# Minibinder variants against Immunity protein 50

The target is Immunity protein 50 from Paenibacillaceae.

Target sequence: MIKTPELYELEYLFECEAEFIDEGIPWQYTTVSFKIARGNLRAEFDLKEASNCGQIRLYLEEEEINKFYIENILNLTIKRINDLESLVIEFDKENFVIPLELQTKPTIKIRWGTSLDLQR

Starting binder: SLTAEELLELIYERMPWFGRKLAYEATGDDGFDGPPPTESDFRDGMADFLDYVREQGIEFSDDVKQAAIDILTEEFRRLQ

Computed backbone of the complex, before any changes:
């Protein structure tokens, strides 16, 4: 099971109540979602904590412009530096990706990519 | 000692939501656009879940754990 902030901390970060696909199941064993909108841009983060996977979607004027499914989540943290607040997703290093950063405040930004250490 | 069938009956009794969890995991109808679950993924998830059940104080052997996973895998196959 991955290390996750409390739901209320994620709700504060996304400025919304968590949404559950099935409220009759403990949230760790089902899908929980967090959504935030800034003007015409909306981000959605879906998490299956017990399965170590998640999903991020972006919408511009309600048109889906980005979608990725992520696996092998190691932990989630909330990063706060000055006025910037972000969800940081760390992965098992066997996946050769940098941590994914989804900034929710003051604007929505995503930073993600492959590991630098290609080398040799 | 519990048989695998008795263990599963106890799980359904104490965790009445378990049938819905099983259905979500077997069908992949869980709000994600990821790949459909494989049998291997399902079995690994059930193994982790039964470890959680054991941590809640329900005693059963590793042989019973494996037999329970096999029974649940048959349900997974039926739900495909």
């Amino acid at each position: 099971m991955i290390k996750t902030p409390e739901l209320y901390e994620l709700e504060y970060l996304f400025e919304c109540e968590a949404e559950f696909i099935d409220e009759g199941i403990p949230w760790q064993y089902t899908t929980v979602s967090f959504k935030i909108a800034r003007g015409n841009l909306r981000a959605e983060f879906d998490l299956k904590e017990a399965s170590n996977c998640g999903q991020i979607r972006l919408y511009l004027e309600e048109e889906e412009i980005n979608k990725f499914y992520i696996e092998n989540i190691l932990n989630l943290t909330i990063k706060r530096i000055n006025d910037l607040e972000s969800l940081v997703i760390e992965f098992d290093k066997e996946n050769f990706v940098i941590p994914l950063e989804l900034q929710t405040k003051p604007t929505i930004k995503i930073r993600w990519g492959t590991s630098l250490d290609l080398q040799r | 000692s519990l048989t695998a069938e008795e263990l599963l009956e106890l799980i359904y009794e104490r965790m009445p939501w378990f049938g819905r969890k099983l259905a979500y995991e077997a069908t992949g109808d869980d709000g994600f656009d990821g790949p459909p679950p494989t049998e291997s993924d399902f079995r690994d998830g059930m193994a982790d879940f039964l470890d959680y059940v054991r941590e809640q104080g329900i005693e059963f052997s590793d042989d019973v754990k494996q037999a329970a996973i096999d029974i649940l895998t048959e349900e997974f196959r039926r739900l495909q």

All structures and binding changes described here are computed predictions, not laboratory measurements.

## Step 1: p.Asp29Ile and p.Phe32Ala

In the binder's loop, Asp29 grazes target Ile21, while Phe32 covers a strand surface that includes target Asp46, Lys48, Gly54, Gln55 and Tyr69.

The variant ranks far lower, and the starting binder remains the parent sequence. No reliable complex is predicted. Alanine probably leaves too much of that surface uncovered, though Ile29 may contribute.

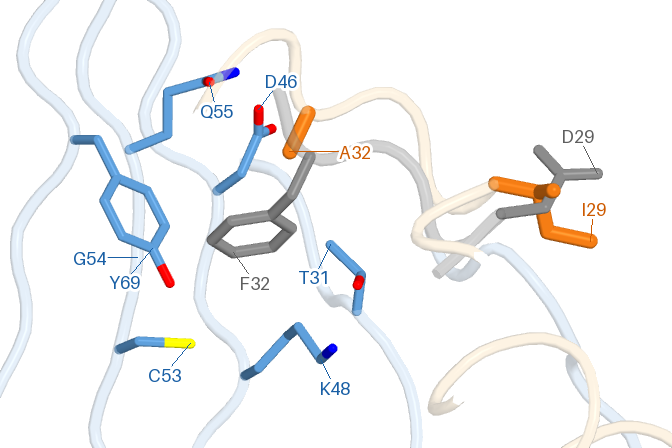
Mutations p.Phe32Ala and p.Asp29Ile, with old side chains gray, new ones orange and target residues, including Lys48, Gln55 and Tyr69, blue. These views use one predicted model apiece and draw its polar contacts as dashes; the discussion ignores those that don't recur across predictions.

## Step 2: p.Asp33Lys and p.Phe49Tyr

Binder loop residue Asp33 forms salt bridges with target Arg57 and Lys67. Phe49, in binder helix 3, rests against target Tyr29.

The calculation disfavors the pair. Tyr49 keeps the aromatic contact, but Lys33 makes only a backbone hydrogen bond to Lys67. Placing a positive charge beside two basic residues is the likely cost.

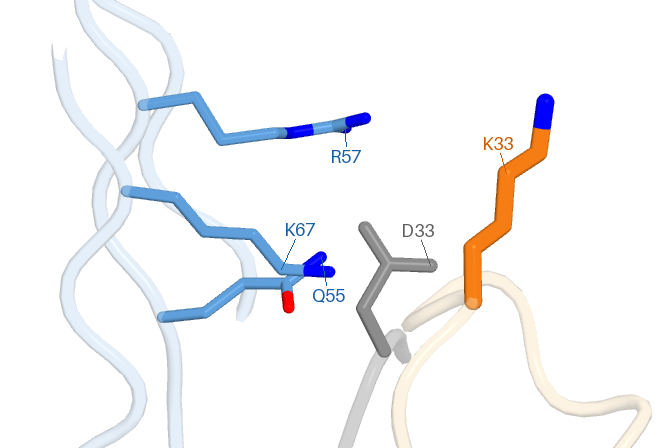
Mutation p.Asp33Lys with target Gln55, Arg57 and Lys67.

## Step 3: p.Arg20Asn and p.Asp30Gln

Both binder residues form salt bridges: Arg20 in helix 2 with target Asp22, and Asp30 in the loop with target Lys48.

The predicted effect is strongly negative. The binder cannot be placed with confidence, plausibly because neutral amides replace two complementary charges at once.

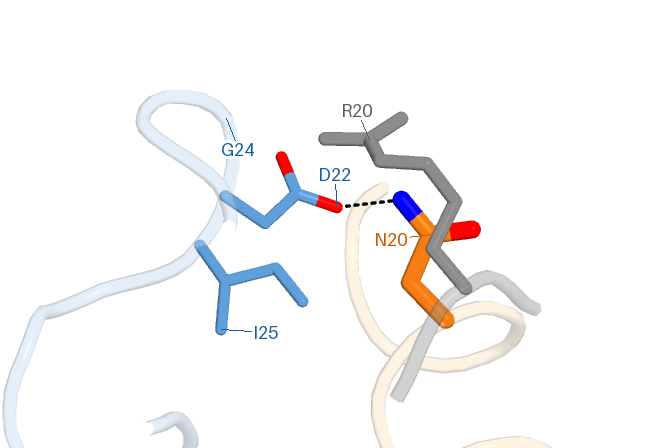
Mutation p.Arg20Asn with target Asp22, Gly24 and Ile25.

## Step 4: p.Lys21Phe and p.Phe32Leu

Lys21, in binder helix 2, lies against target Tyr29, and binder Phe32 sits on the target's strands.

This variant comes out ahead in the prediction and becomes the parent sequence. Phe21 meets Tyr29, and Leu32 retains target Lys48, Gly54, Gln55 and Tyr69. Binder Glu25 gains a salt bridge to Lys48, while binder Arg20 loses its hydrogen bond to the target's Gly24 backbone. A ring may suit Tyr29 better than lysine does, but either mutation could be responsible.

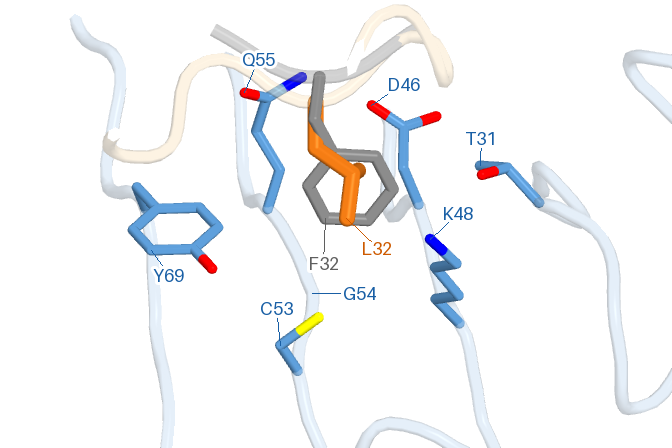
Mutation p.Phe32Leu with target residues including Lys48, Gly54, Gln55 and Tyr69.

## Step 5: p.Phe21Leu and p.Glu25Arg

Along binder helix 2, Phe21 touches target Tyr29 and Glu25 pairs with target Lys48.

The variant falls far behind in the prediction, with no dependable binding geometry. Arginine may repel Lys48, and leucine may cover Tyr29 less well.

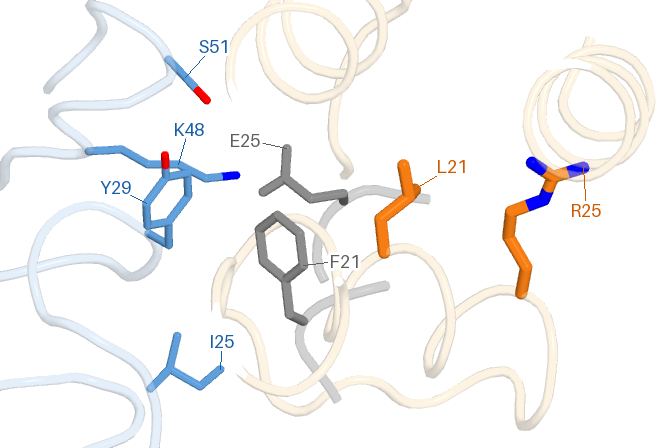
Mutations p.Phe21Leu and p.Glu25Arg, overlaid on the parent pose, with target Ile25, Tyr29, Lys48 and Ser51.

## Step 6: p.Asp30Met and p.Leu32Tyr

In the binder's loop, Asp30 pairs with target Lys48 and hydrogen-bonds through its backbone to target Thr31. Leu32 contacts the neighboring target strands.

Together the mutations are expected to reduce affinity. Met30 trades both interactions for contact with target Ile21, and Tyr32 reaches target Cys53 but not Tyr69. New hydrogen bonds elsewhere apparently fail to offset the lost salt bridge.

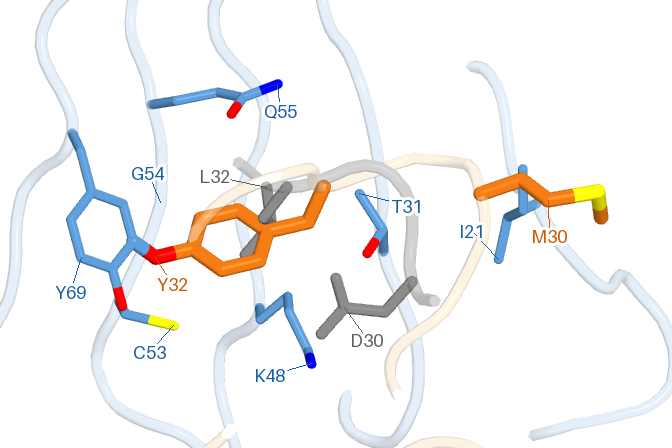
Mutations p.Leu32Tyr and p.Asp30Met with target residues including Ile21, Lys48, Cys53 and Tyr69.

## Step 7: p.Gly34Tyr and p.Phe49Met

Gly34 in the binder's loop just reaches target Tyr69, and binder Phe49 leans on target Tyr29.

The pair ranks lower. Yet Tyr34 contacts target Cys53, Tyr69 and Glu71 and hydrogen-bonds to the target backbone, while Met49 stays on Tyr29. Binder Pro35 loses Tyr69, but the contacts do not clearly explain the result.

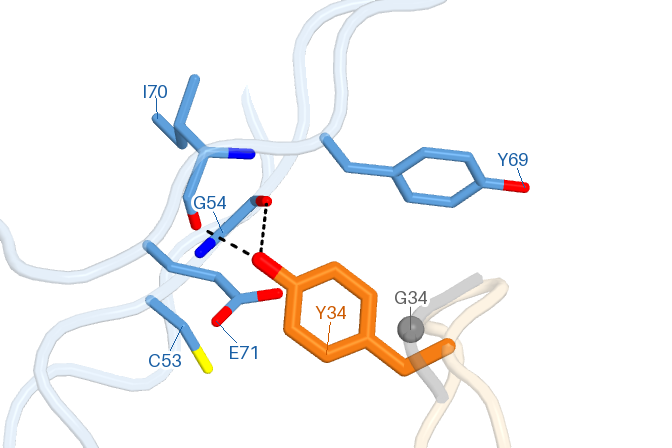
Mutation p.Gly34Tyr with target Cys53, Gly54, Tyr69, Ile70 and Glu71.

## Step 8: p.Leu32Trp and p.Pro35Ile

Binder loop residues Leu32 and Pro35 both touch target Tyr69, with Leu32 extending across to target Lys48.

The calculation strongly disfavors this variant. Trp32 spreads widely over the strands, but Ile35 has no lasting contact, and binder Gly31 and Asp33 lose their backbone hydrogen bonds to target Gln55. The bulky ring or the missing proline may distort the loop.

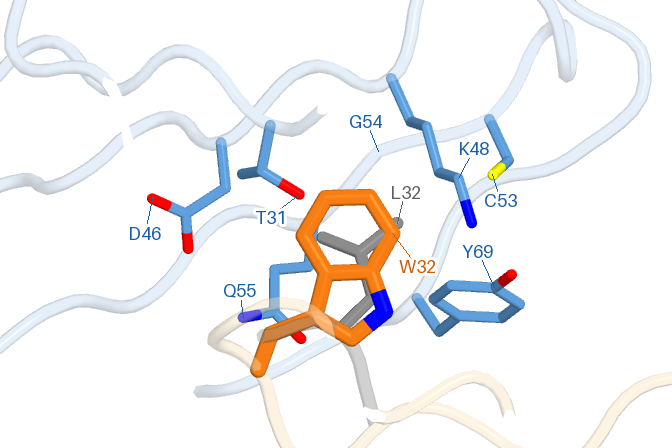
Mutation p.Leu32Trp with target residues including Asp46, Lys48, Gln55 and Tyr69.

## Step 9: p.Glu25Met and p.Ala68Leu

Binder Glu25 forms a salt bridge with target Lys48, whereas Ala68 in binder helix 4 has no consistent target partner.

A large reduction in affinity is expected. Met25 only brushes target Lys48 and Ser51, binder Leu32 loses Lys48, and Leu68 stays off the interface. The lost charge is a likely cause, although Leu68 could also disturb the binder's fold.

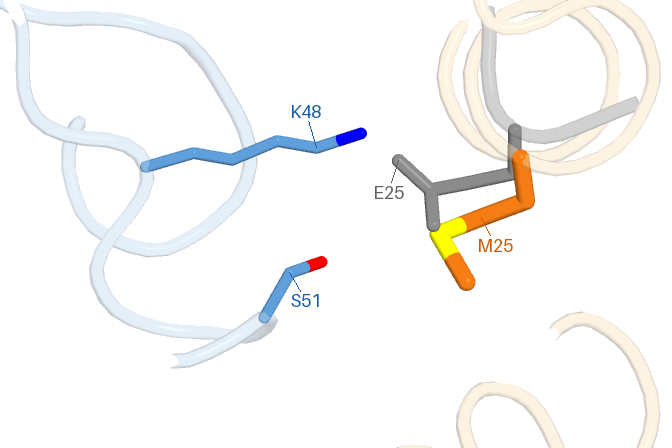
Mutation p.Glu25Met with target Lys48 and Ser51.

## Step 10: p.Glu25Tyr and p.Asp30Trp

Binder Glu25 and Asp30 each offer a carboxylate to target Lys48.

The variant ranks far below the parent sequence. Tyr25 skims target Ser51, and Trp30 keeps the backbone bond to target Thr31 and still lies against Lys48. Both salt bridges are gone, suggesting that aromatic packing cannot replace charge here.

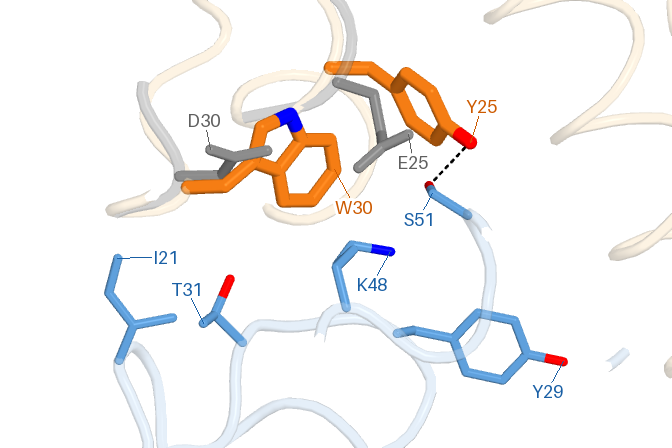
Mutations p.Asp30Trp and p.Glu25Tyr with target residues including Thr31, Lys48 and Ser51.

## Step 11: p.Gly45Ile and p.Tyr52Val

In binder helix 3, Gly45 makes no persistent target contact, and Tyr52 rests on target Tyr29.

The predicted effect is positive, and both mutations join the parent sequence. Ile45 reaches target Ser51, while Val52 only grazes target Met1 and Tyr29. Binder Trp17, Phe21 and Glu25 gain contacts with target Tyr29, Ala50 and Ser51, respectively. Replacing glycine may steady helix 3, and valine may leave room for helix 2, but these effects cannot be separated.

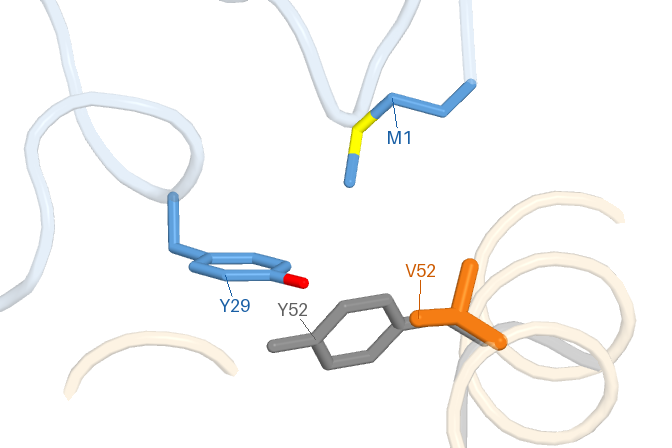
Mutation p.Tyr52Val, with the old binder overlaid on the new pose, beside target Met1 and Tyr29.

## Step 12: p.Phe21Val and p.Phe49Asp

Binder Phe21 and Phe49 both contact target Tyr29, and Phe21 also meets target Ala50.

This pair comes out far behind in the prediction. Val21 touches target Ile25 instead, and Asp49 hardly reaches Tyr29. Stripping hydrophobic cover from that tyrosine probably explains the loss.

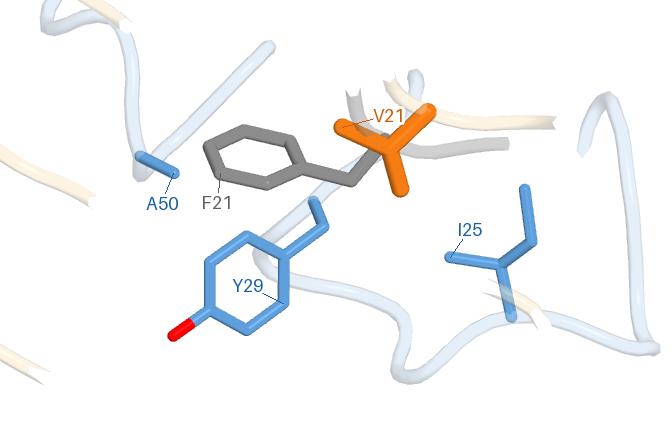
Mutation p.Phe21Val with target Ile25, Tyr29 and Ala50.

## Step 13: p.Arg20Asn and p.Gly34Val

Binder Arg20 pairs with target Asp22 and touches target Gly24. Binder Gly34 lies at the edge of target Tyr69.

The variant is disfavored by the calculation. Asn20 contacts target Ile25 and has no salt bridge. Val34 meets target Tyr69 and Glu71, while binder Leu32 and Pro35 lose Tyr69. Both the missing charge and a crowded loop could contribute.

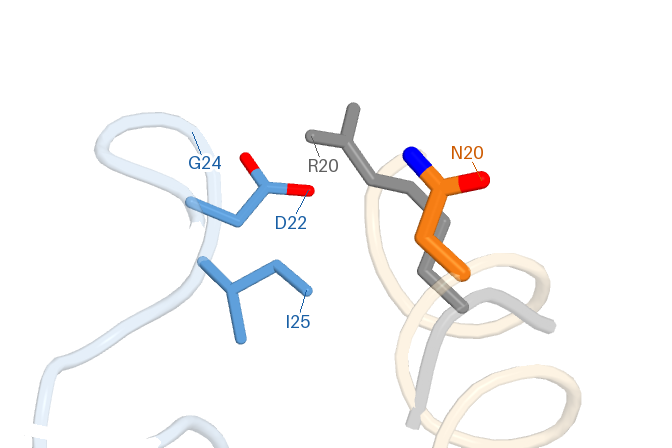
Mutation p.Arg20Asn beside target Asp22, Gly24 and Ile25.

## Step 14: p.Leu8Ala and p.Asp41Gln

Neither Leu8 in binder helix 1 nor Asp41 in helix 3 consistently touches the target.

The variant ranks higher and becomes the parent sequence. Ala8 remains off the interface, Gln41 brushes target Glu71, and binder Phe21 loses target Ala50. Removing an acid near Glu71 might ease repulsion, but the contacts offer no clear explanation.

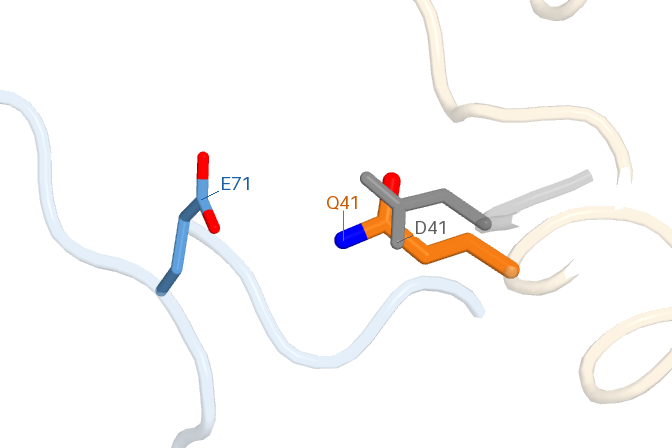
Mutation p.Asp41Gln with target Glu71.

## Step 15: p.Phe21Leu and p.Asp30Gly

Binder Phe21 sits against target Tyr29, and binder Asp30 engages target Thr31 and Lys48.

The predicted effect is large and negative. Leu21 still touches Tyr29, and Gly30 keeps the backbone bond to Thr31 but loses Lys48. The absent salt bridge, a looser loop and the missing ring may all matter.

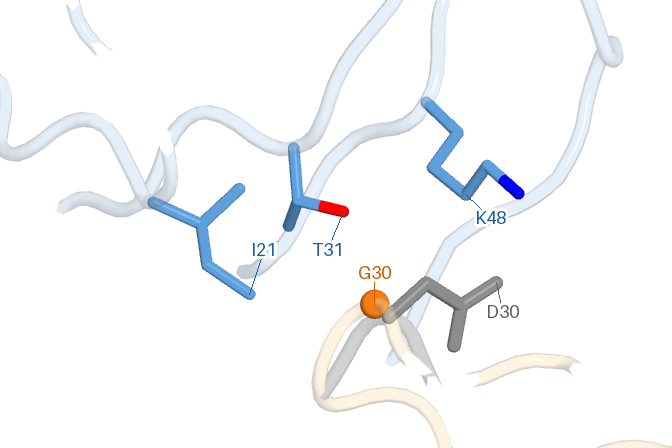
Mutation p.Asp30Gly with target Ile21, Thr31 and Lys48.

## Step 16: p.Asp30Leu and p.Asp48Glu

Binder Asp30 pairs with target Lys48, while Asp48 in binder helix 3 lightly touches target Met1.

This variant ranks much lower, and its placement on the target is uncertain. Because glutamate preserves the charge at a peripheral site, the loss of Asp30 seems the likelier cause.

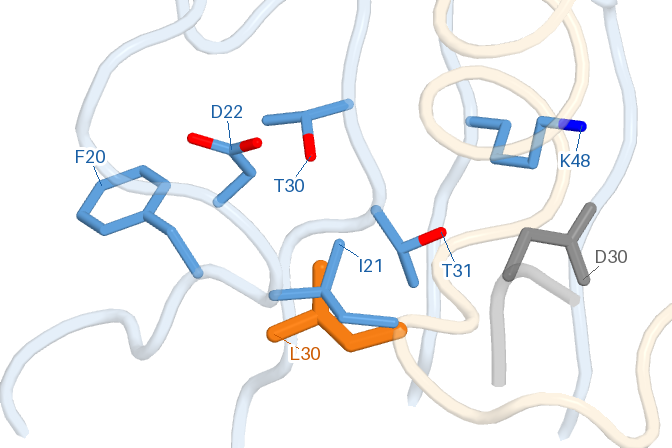
Mutation p.Asp30Leu, overlaid on the parent pose, with target residues including Ile21, Thr31 and Lys48.

## Step 17: p.Asp30Leu and p.Asp33Leu

The binder's loop acids Asp30 and Asp33 form salt bridges with target Lys48 and Lys67, respectively.

The mutations are expected to reduce affinity. Leu30 has no stable contact, while Leu33 settles on target Lys48, Gly54 and Gln55, and binder Leu32 replaces Gly31 in backbone bonding to Gln55. The loop seems to slide by one residue, which may partly cushion the loss of both charges.

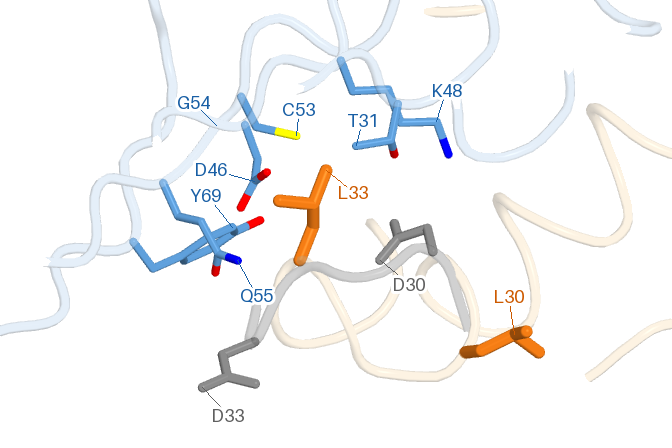
Mutations p.Asp33Leu and p.Asp30Leu with target residues including Thr31, Lys48, Gly54 and Gln55.

## The resulting sequence

The best design is the variant from step 14, which ranks far above the start in the prediction. It carries p.Leu8Ala, p.Lys21Phe, p.Phe32Leu, p.Asp41Gln, p.Gly45Ile and p.Tyr52Val.

Final binder: SLTAEELAELIYERMPWFGRFLAYEATGDDGLDGPPPTESQFRDIMADFLDVVREQGIEFSDDVKQAAIDILTEEFRRLQ

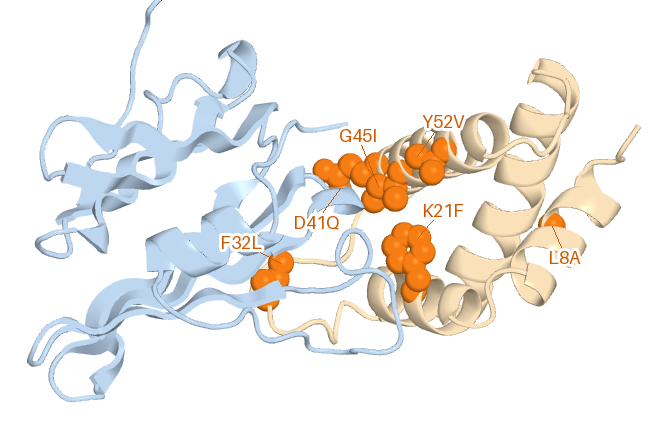
The whole final complex, with the target pale blue, the binder pale orange and side chains that differ from the start as orange spheres.

## What the target wants from a binder

The predictions favor complementary charges: binder Glu25 and Asp30 at target Lys48, binder Asp33 at target Lys67, and binder Arg20 at target Asp22. They also favor aromatic side chains at binder positions 17, 21 and 49 around target Tyr29. Binder Trp17 and Tyr24 both contact target Ile25, though neither is varied.

On the target's strands, the favored loop has a medium-sized hydrophobic residue, leucine, at binder position 32, with Gly31 and Asp33 bonding through their backbones to target Gln55. Binder Ile45 adds packing against target Ser51.

Because mutations come in pairs, each positional preference is an inference. With that caveat, the predictions argue against neutralizing or reversing the paired charges, shrinking binder Phe21 or Phe49, putting alanine, tyrosine or tryptophan at position 32, or replacing the loop's Gly34 and Pro35 with bulkier residues, even where doing so adds contacts.